The target is elongation factor 1-beta from Candidatus Bathyarchaeota: MGSVIIAYKIFPTDININFDDLKKKIEKSLPKSASIHGYGEEPIAYGLKALIAHIKFPENETGILDELEKELEGISEISQVQTIMVRRIIR

The starting binder is an antibody Fv: VH: QVQLVQSGAEVKKPGASVKVSCKASGYTFTSYLIHWVRQAPGQGLEWMGYIRVSTGRAKYNEKFKGKATMTSDTSASTAYMELSSLRSDDTAVYYCARSDEKRRYFDYWGQGTTVTVSS VL: DIVMTQSPSTLSASVGDRVTITCKASQSVYNDLAWYQQKPGKAPKLLISDASTLQSGVPSRFSGSGSGTEFTLTISSLQPDDFATYFCQQDWLPPTTFGQGTKLEIK

The site spans two helical stretches of the target and their adjoining loops. One presents Asp21, Lys24, Lys25 and Lys28; the other is largely acidic, with Asp66, Glu67, Glu71 and Glu73 around Lys70. All structures and binding outcomes here are computed, not measured.

Binder residues are labelled heavy or light and numbered sequentially along each chain. Each candidate is made from, and compared with, the reference, meaning the best design so far.

## Candidate 1

The light L93G change is predicted to hurt binding severely. In the reference, light Leu93 of CDR-L3 rests against target Lys24 and Lys25. The variant cannot be placed reliably on the target, perhaps because glycine offers no side chain to cover the lysines' hydrocarbon stems.

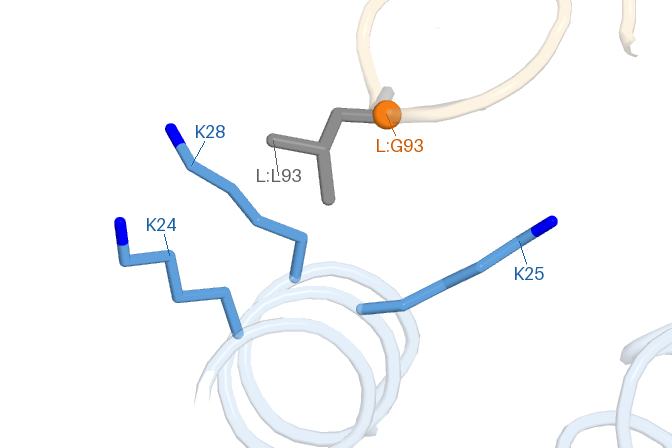
Light L93G overlaid on the reference pose, with the old residue in gray, the new in orange, and target Lys24, Lys25 and Lys28 in blue. Each close-up shows one of several predicted models, with close polar atoms joined by dashes; the text follows the consensus of the predictions, so the two can differ.

## Candidate 2

With heavy R57S and light P94S, the modelled hold on the target is far looser. Heavy Arg57 in CDR-H2 forms a salt bridge with target Glu61, hydrogen-bonds to the Thr62 backbone and lies against Glu67, while light Pro94 meets target Lys28. The double mutant has no dependable pose, and neither serine can be blamed alone.

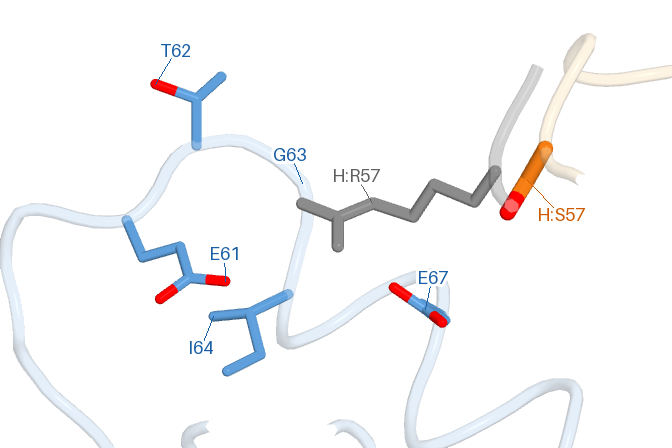
Heavy R57S with target Glu61, Thr62 and Glu67.

## Candidate 3

Predicted affinity for light W92Q declines sharply from the reference. Light Trp92 lies against target Asp21, Lys25 and Glu77, and its backbone hydrogen-bonds to Lys25. The variant's placement is uncertain, but glutamine probably cannot replace the broad indole surface that spans these residues.

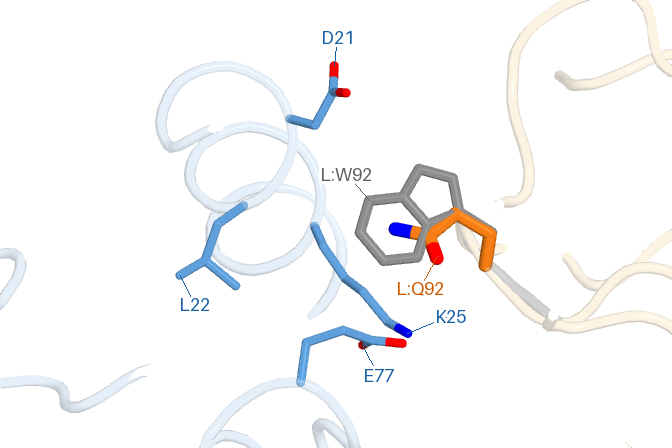
Light W92Q overlaid on the reference pose, with target Asp21, Leu22, Lys25 and Glu77.

## Candidate 4

Against the reference, heavy R52T is computed to bind much more weakly. Heavy Arg52 forms salt bridges with target Glu67 and Glu71 and leans on Lys70. No reliable complex emerges with threonine, which is presumably too short, as well as uncharged, to engage both carboxylates.

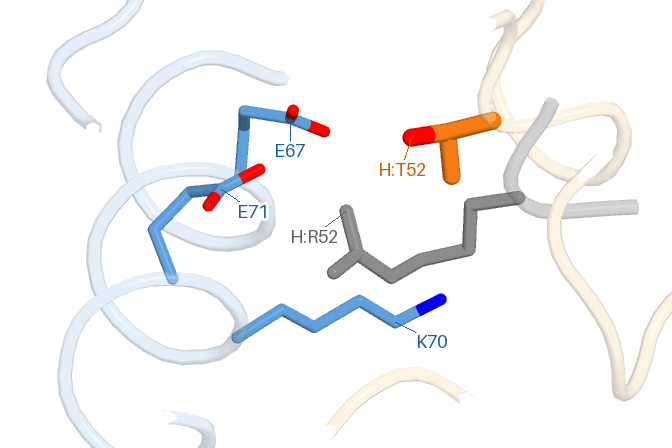
Heavy R52T with target Glu67, Lys70 and Glu71.

## Candidate 5

The light Y30L variant is expected to be far less able to bind. Light Tyr30 in CDR-L1 both touches and hydrogen-bonds to target Asp21. Leucine has neither the hydroxyl nor the flat ring, and without a trustworthy pose it is unclear which matters more.

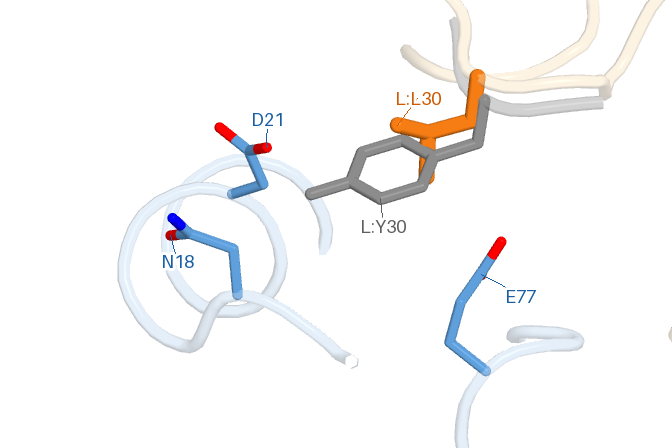
Light Y30L with target Asn18, Asp21 and Glu77.

## Candidate 6

The heavy R57F change is predicted to help binding. The arginine's salt bridge to target Glu61 and hydrogen bond to Thr62 give way to a ring lying across Glu61, Gly63, Ile64 and Glu67. Despite its acidic residues, this patch appears to reward surface coverage over charge pairing. Elsewhere, heavy Arg52 gains packing against target Glu71, and light Tyr30 loses its packing against target Asp21. This candidate becomes the reference.

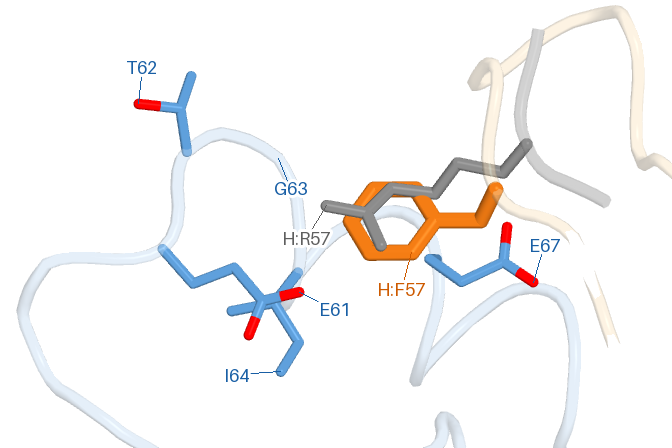
Heavy R57F with target Glu61, Gly63, Ile64 and Glu67.

## Candidate 7

Heavy R52N with light P94E makes the predicted hold much looser. The mutations replace the arginine paired with target Glu67 and Glu71 and the proline beside target Lys28. Glutamate could in principle pair with that lysine, but there is no credible pose to show it, and the two effects cannot be separated.

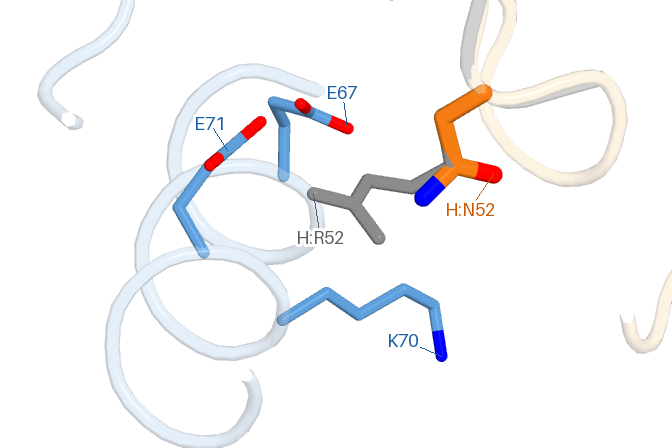
Heavy R52N overlaid on the reference pose, with target Glu67, Lys70 and Glu71.

## Candidate 8

For heavy R52Q with heavy F57K, computed affinity falls far below the reference. Glutamine removes the charge facing target Glu67 and Glu71, and lysine replaces the ring covering Gly63 and Ile64. The new contacts are unresolved, but a positive charge elsewhere in the loop seems not to compensate.

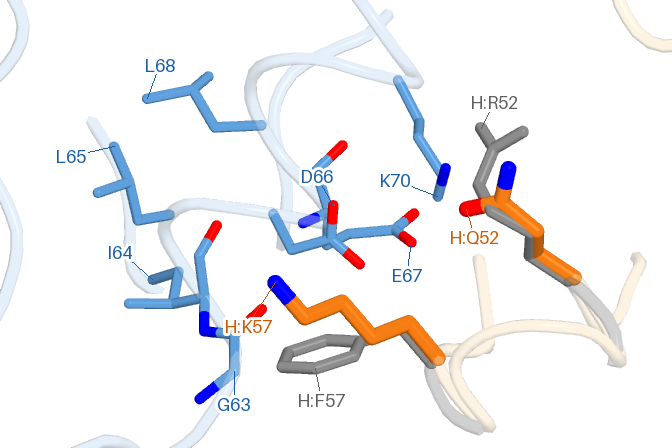
Heavy R52Q and F57K overlaid on the reference pose, with target Gly63, Ile64, Glu67 and Lys70.

## Candidate 9

Compared with the reference, heavy Y50H with heavy V53P is modelled as stronger. Heavy Tyr50 hydrogen-bonds to target Glu71, whereas histidine only grazes it, and heavy position 53 makes no persistent contact as either residue. Heavy Thr55 gains contact with target Asp66. Proline may favorably shape CDR-H2, though neither mutation is tested alone. Both are carried forward.

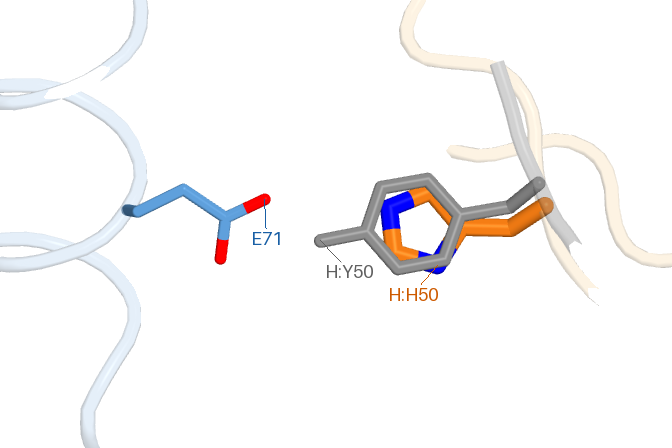
Heavy Y50H with target Glu71.

## Candidate 10

The heavy R104K variant is expected to bind about as well as the reference. Heavy Arg104 in CDR-H3 forms a salt bridge with target Glu71, while lysine finds no lasting partner. Heavy Arg52 also loses its packing against that glutamate. The CDR-H3 bridge thus seems dispensable, although the reference keeps arginine.

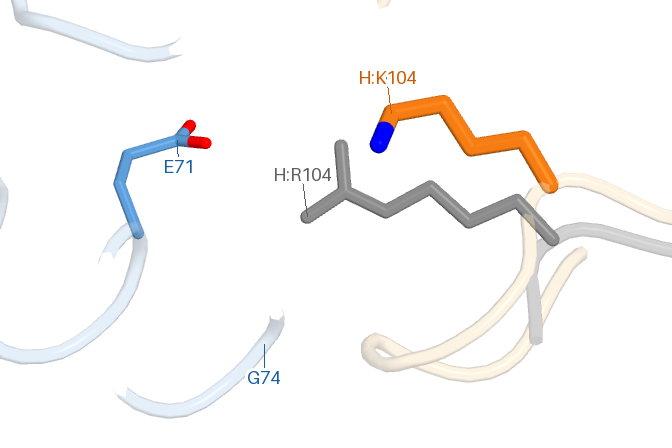
Heavy R104K with target Glu71 and Gly74.

## Candidate 11

The heavy E101S change is predicted to be neutral for binding. Heavy Glu101 only brushes target Lys70 and Gly74, and serine brushes Gly74 alone, suggesting a peripheral position. Heavy Arg52 loses packing against target Glu71, and heavy Lys102 loses a hydrogen bond to the target Ile78 backbone, at no evident cost. The mutation is not kept.

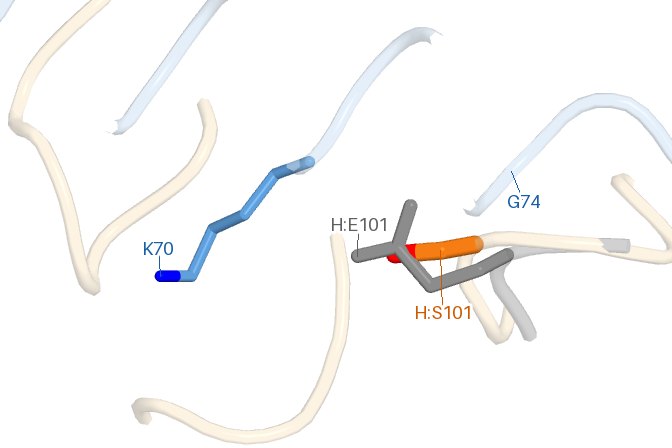
Heavy E101S with target Lys70 and Gly74.

## Candidate 12

With heavy K59P, the computed hold is far looser. Heavy Lys59 sits against target Ser29 and hydrogen-bonds to the Leu30 backbone. The variant has no well-defined pose. Proline cannot donate that bond and may also distort the binder's backbone.

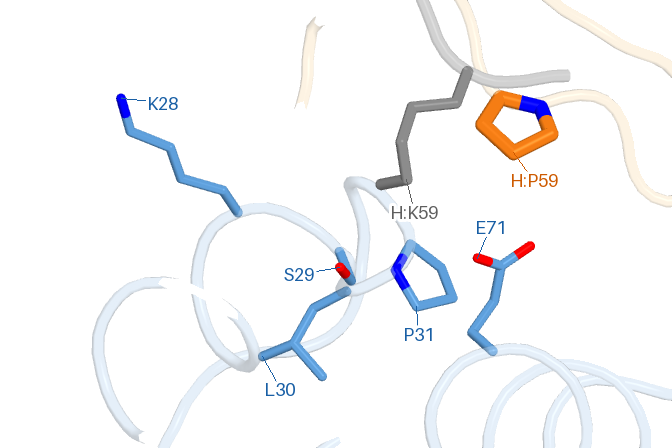
Heavy K59P with target Lys28, Ser29 and Leu30.

## Candidate 13

Predicted affinity for heavy G56D shows no real departure from the reference, which is retained. Neither glycine nor aspartate contacts the target consistently, which may explain why an added negative charge is tolerated in a loop facing acidic residues.

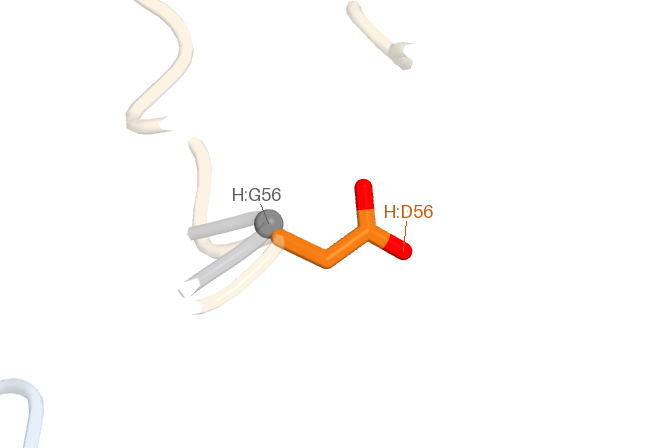
Heavy G56D, with no target residue near enough to draw.

## Candidate 14

Heavy E101H and the reference are roughly equivalent in modelled binding. Glancing contacts with target Lys70 and Gly74 become equally faint ones with Glu73 and Gly74. The same heavy Arg52 and Lys102 contacts lapse as with serine. The position appears to accept varied chemistry, and the reference stands.

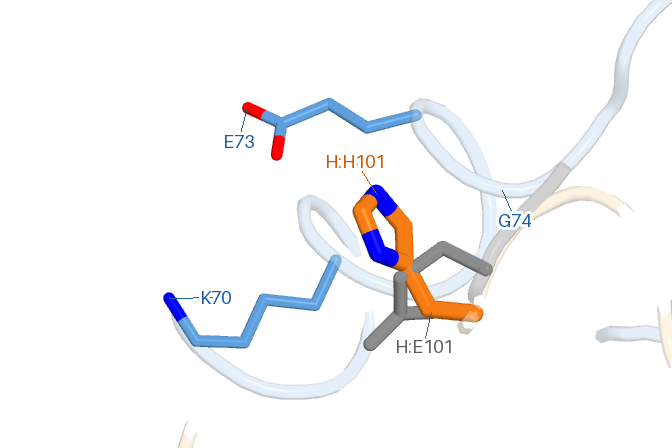
Heavy E101H with target Lys70, Glu73 and Gly74.

## Candidate 15

Heavy R52N with heavy S54R is expected to leave the binder much less able to bind. Heavy Ser54 only skims target Lys70, whereas heavy Arg52 bridges target Glu67 and Glu71. The variant cannot be positioned with confidence. Loss of heavy Arg52 is a plausible cause, given R52T, but the added arginine may contribute.

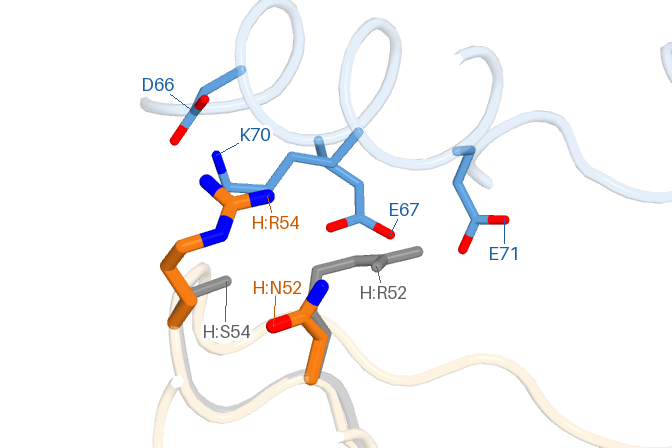
Heavy R52N and S54R overlaid on the reference pose, with target Asp66, Glu67, Lys70 and Glu71.

## Candidate 16

The light L93Q change greatly hurts predicted binding. Leucine's contacts with target Lys24 and Lys25 are again at stake, and the variant's pose is uncertain. Since glutamine supplies length yet fares poorly, like glycine, the position probably needs leucine's nonpolar character or branched shape.

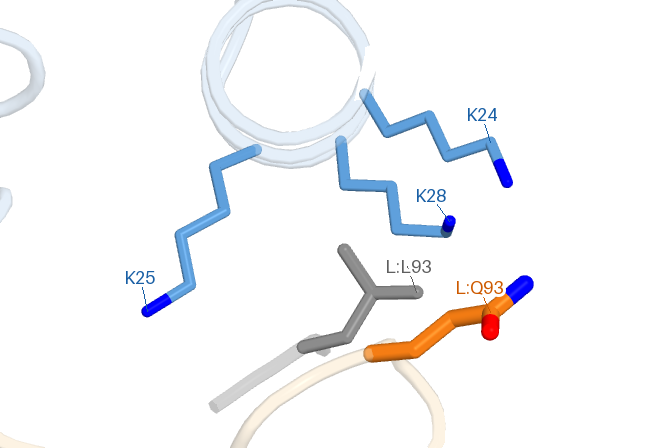
Light L93Q with target Lys24, Lys25 and Lys28.

## Candidate 17

With light D91T, the modelled hold is tighter. Light Asp91 makes marginal contact with target Lys25, threonine makes none that persists, and heavy Arg103 loses a hydrogen bond to target Ser76. These contacts do not explain the gain. The candidate becomes the reference.

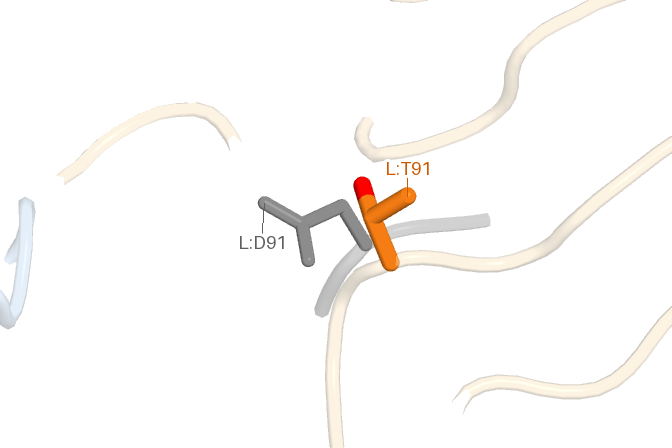
Light D91T, with no target residue near enough to draw.

## Candidate 18

For heavy S54F with heavy R104Y, computed affinity declines from the reference. Phenylalanine settles against target Lys70, which serine scarcely reaches, while tyrosine reduces the salt bridge with target Glu71 to a faint touch.

Heavy Glu101 gains a salt bridge to target Lys70, heavy Arg103 regains its bond to target Ser76, and heavy Lys59 shifts a hydrogen bond from the backbone of target Lys28 to that of Ser29. Heavy Arg52 and Thr55 lose packing against target Glu71 and Lys70, respectively. As R104K is neutral, the lost bridge alone is an unlikely explanation. Neither mutation is kept.

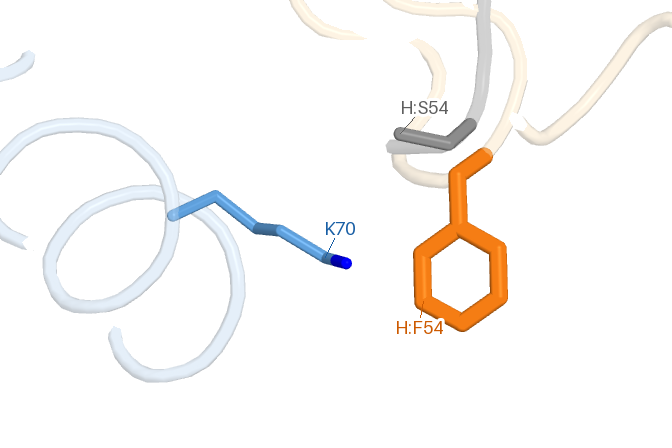
Heavy S54F with target Lys70.

## Overall design and target preferences

The best design is candidate 17: VH: QVQLVQSGAEVKKPGASVKVSCKASGYTFTSYLIHWVRQAPGQGLEWMGHIRPSTGFAKYNEKFKGKATMTSDTSASTAYMELSSLRSDDTAVYYCARSDEKRRYFDYWGQGTTVTVSS VL: DIVMTQSPSTLSASVGDRVTITCKASQSVYNDLAWYQQKPGKAPKLLISDASTLQSGVPSRFSGSGSGTEFTLTISSLQPDDFATYFCQQTWLPPTTFGQGTKLEIK

It carries heavy Y50H, V53P and R57F with light D91T. Its predicted binding is far better than that of the starting Fv, and its interface is modelled with moderate confidence.

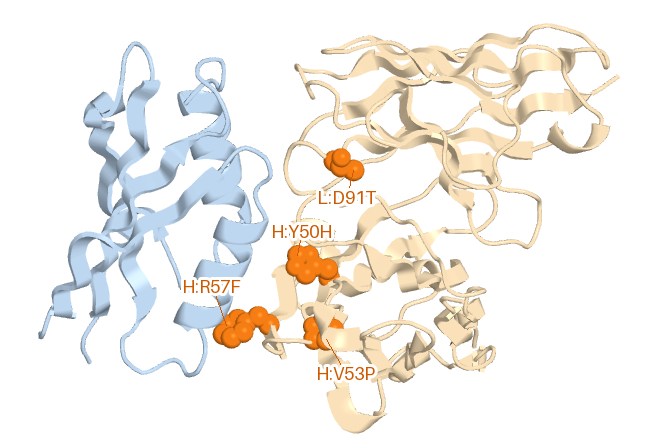
The final complex, with the target in pale blue, the binder in pale orange and side chains that differ from the start as orange spheres.

On the target's acidic side, the predictions favor arginine at heavy 52 to pair with Glu67 and Glu71, and a phenyl ring at heavy 57 over Gly63 and Ile64. On the lysine-rich side, they favor large aromatic or nonpolar side chains, namely light Trp92 and Leu93, flanked by the hydrogen-bond donors light Tyr30 and heavy Lys59. They also prefer light Thr91 and the pair of heavy His50 and Pro53, despite little direct contact.

Heavy positions 56 and 101 tolerate the substitutions tried, and heavy 104 accepts lysine. The predictions argue against shorter, neutral residues at heavy 52, proline at heavy 59, loss of the rings at light 30 and 92, and a tiny or polar residue at light 93. Replacing light Pro94 or enlarging heavy Ser54 also fares poorly, although each is tested only alongside another mutation.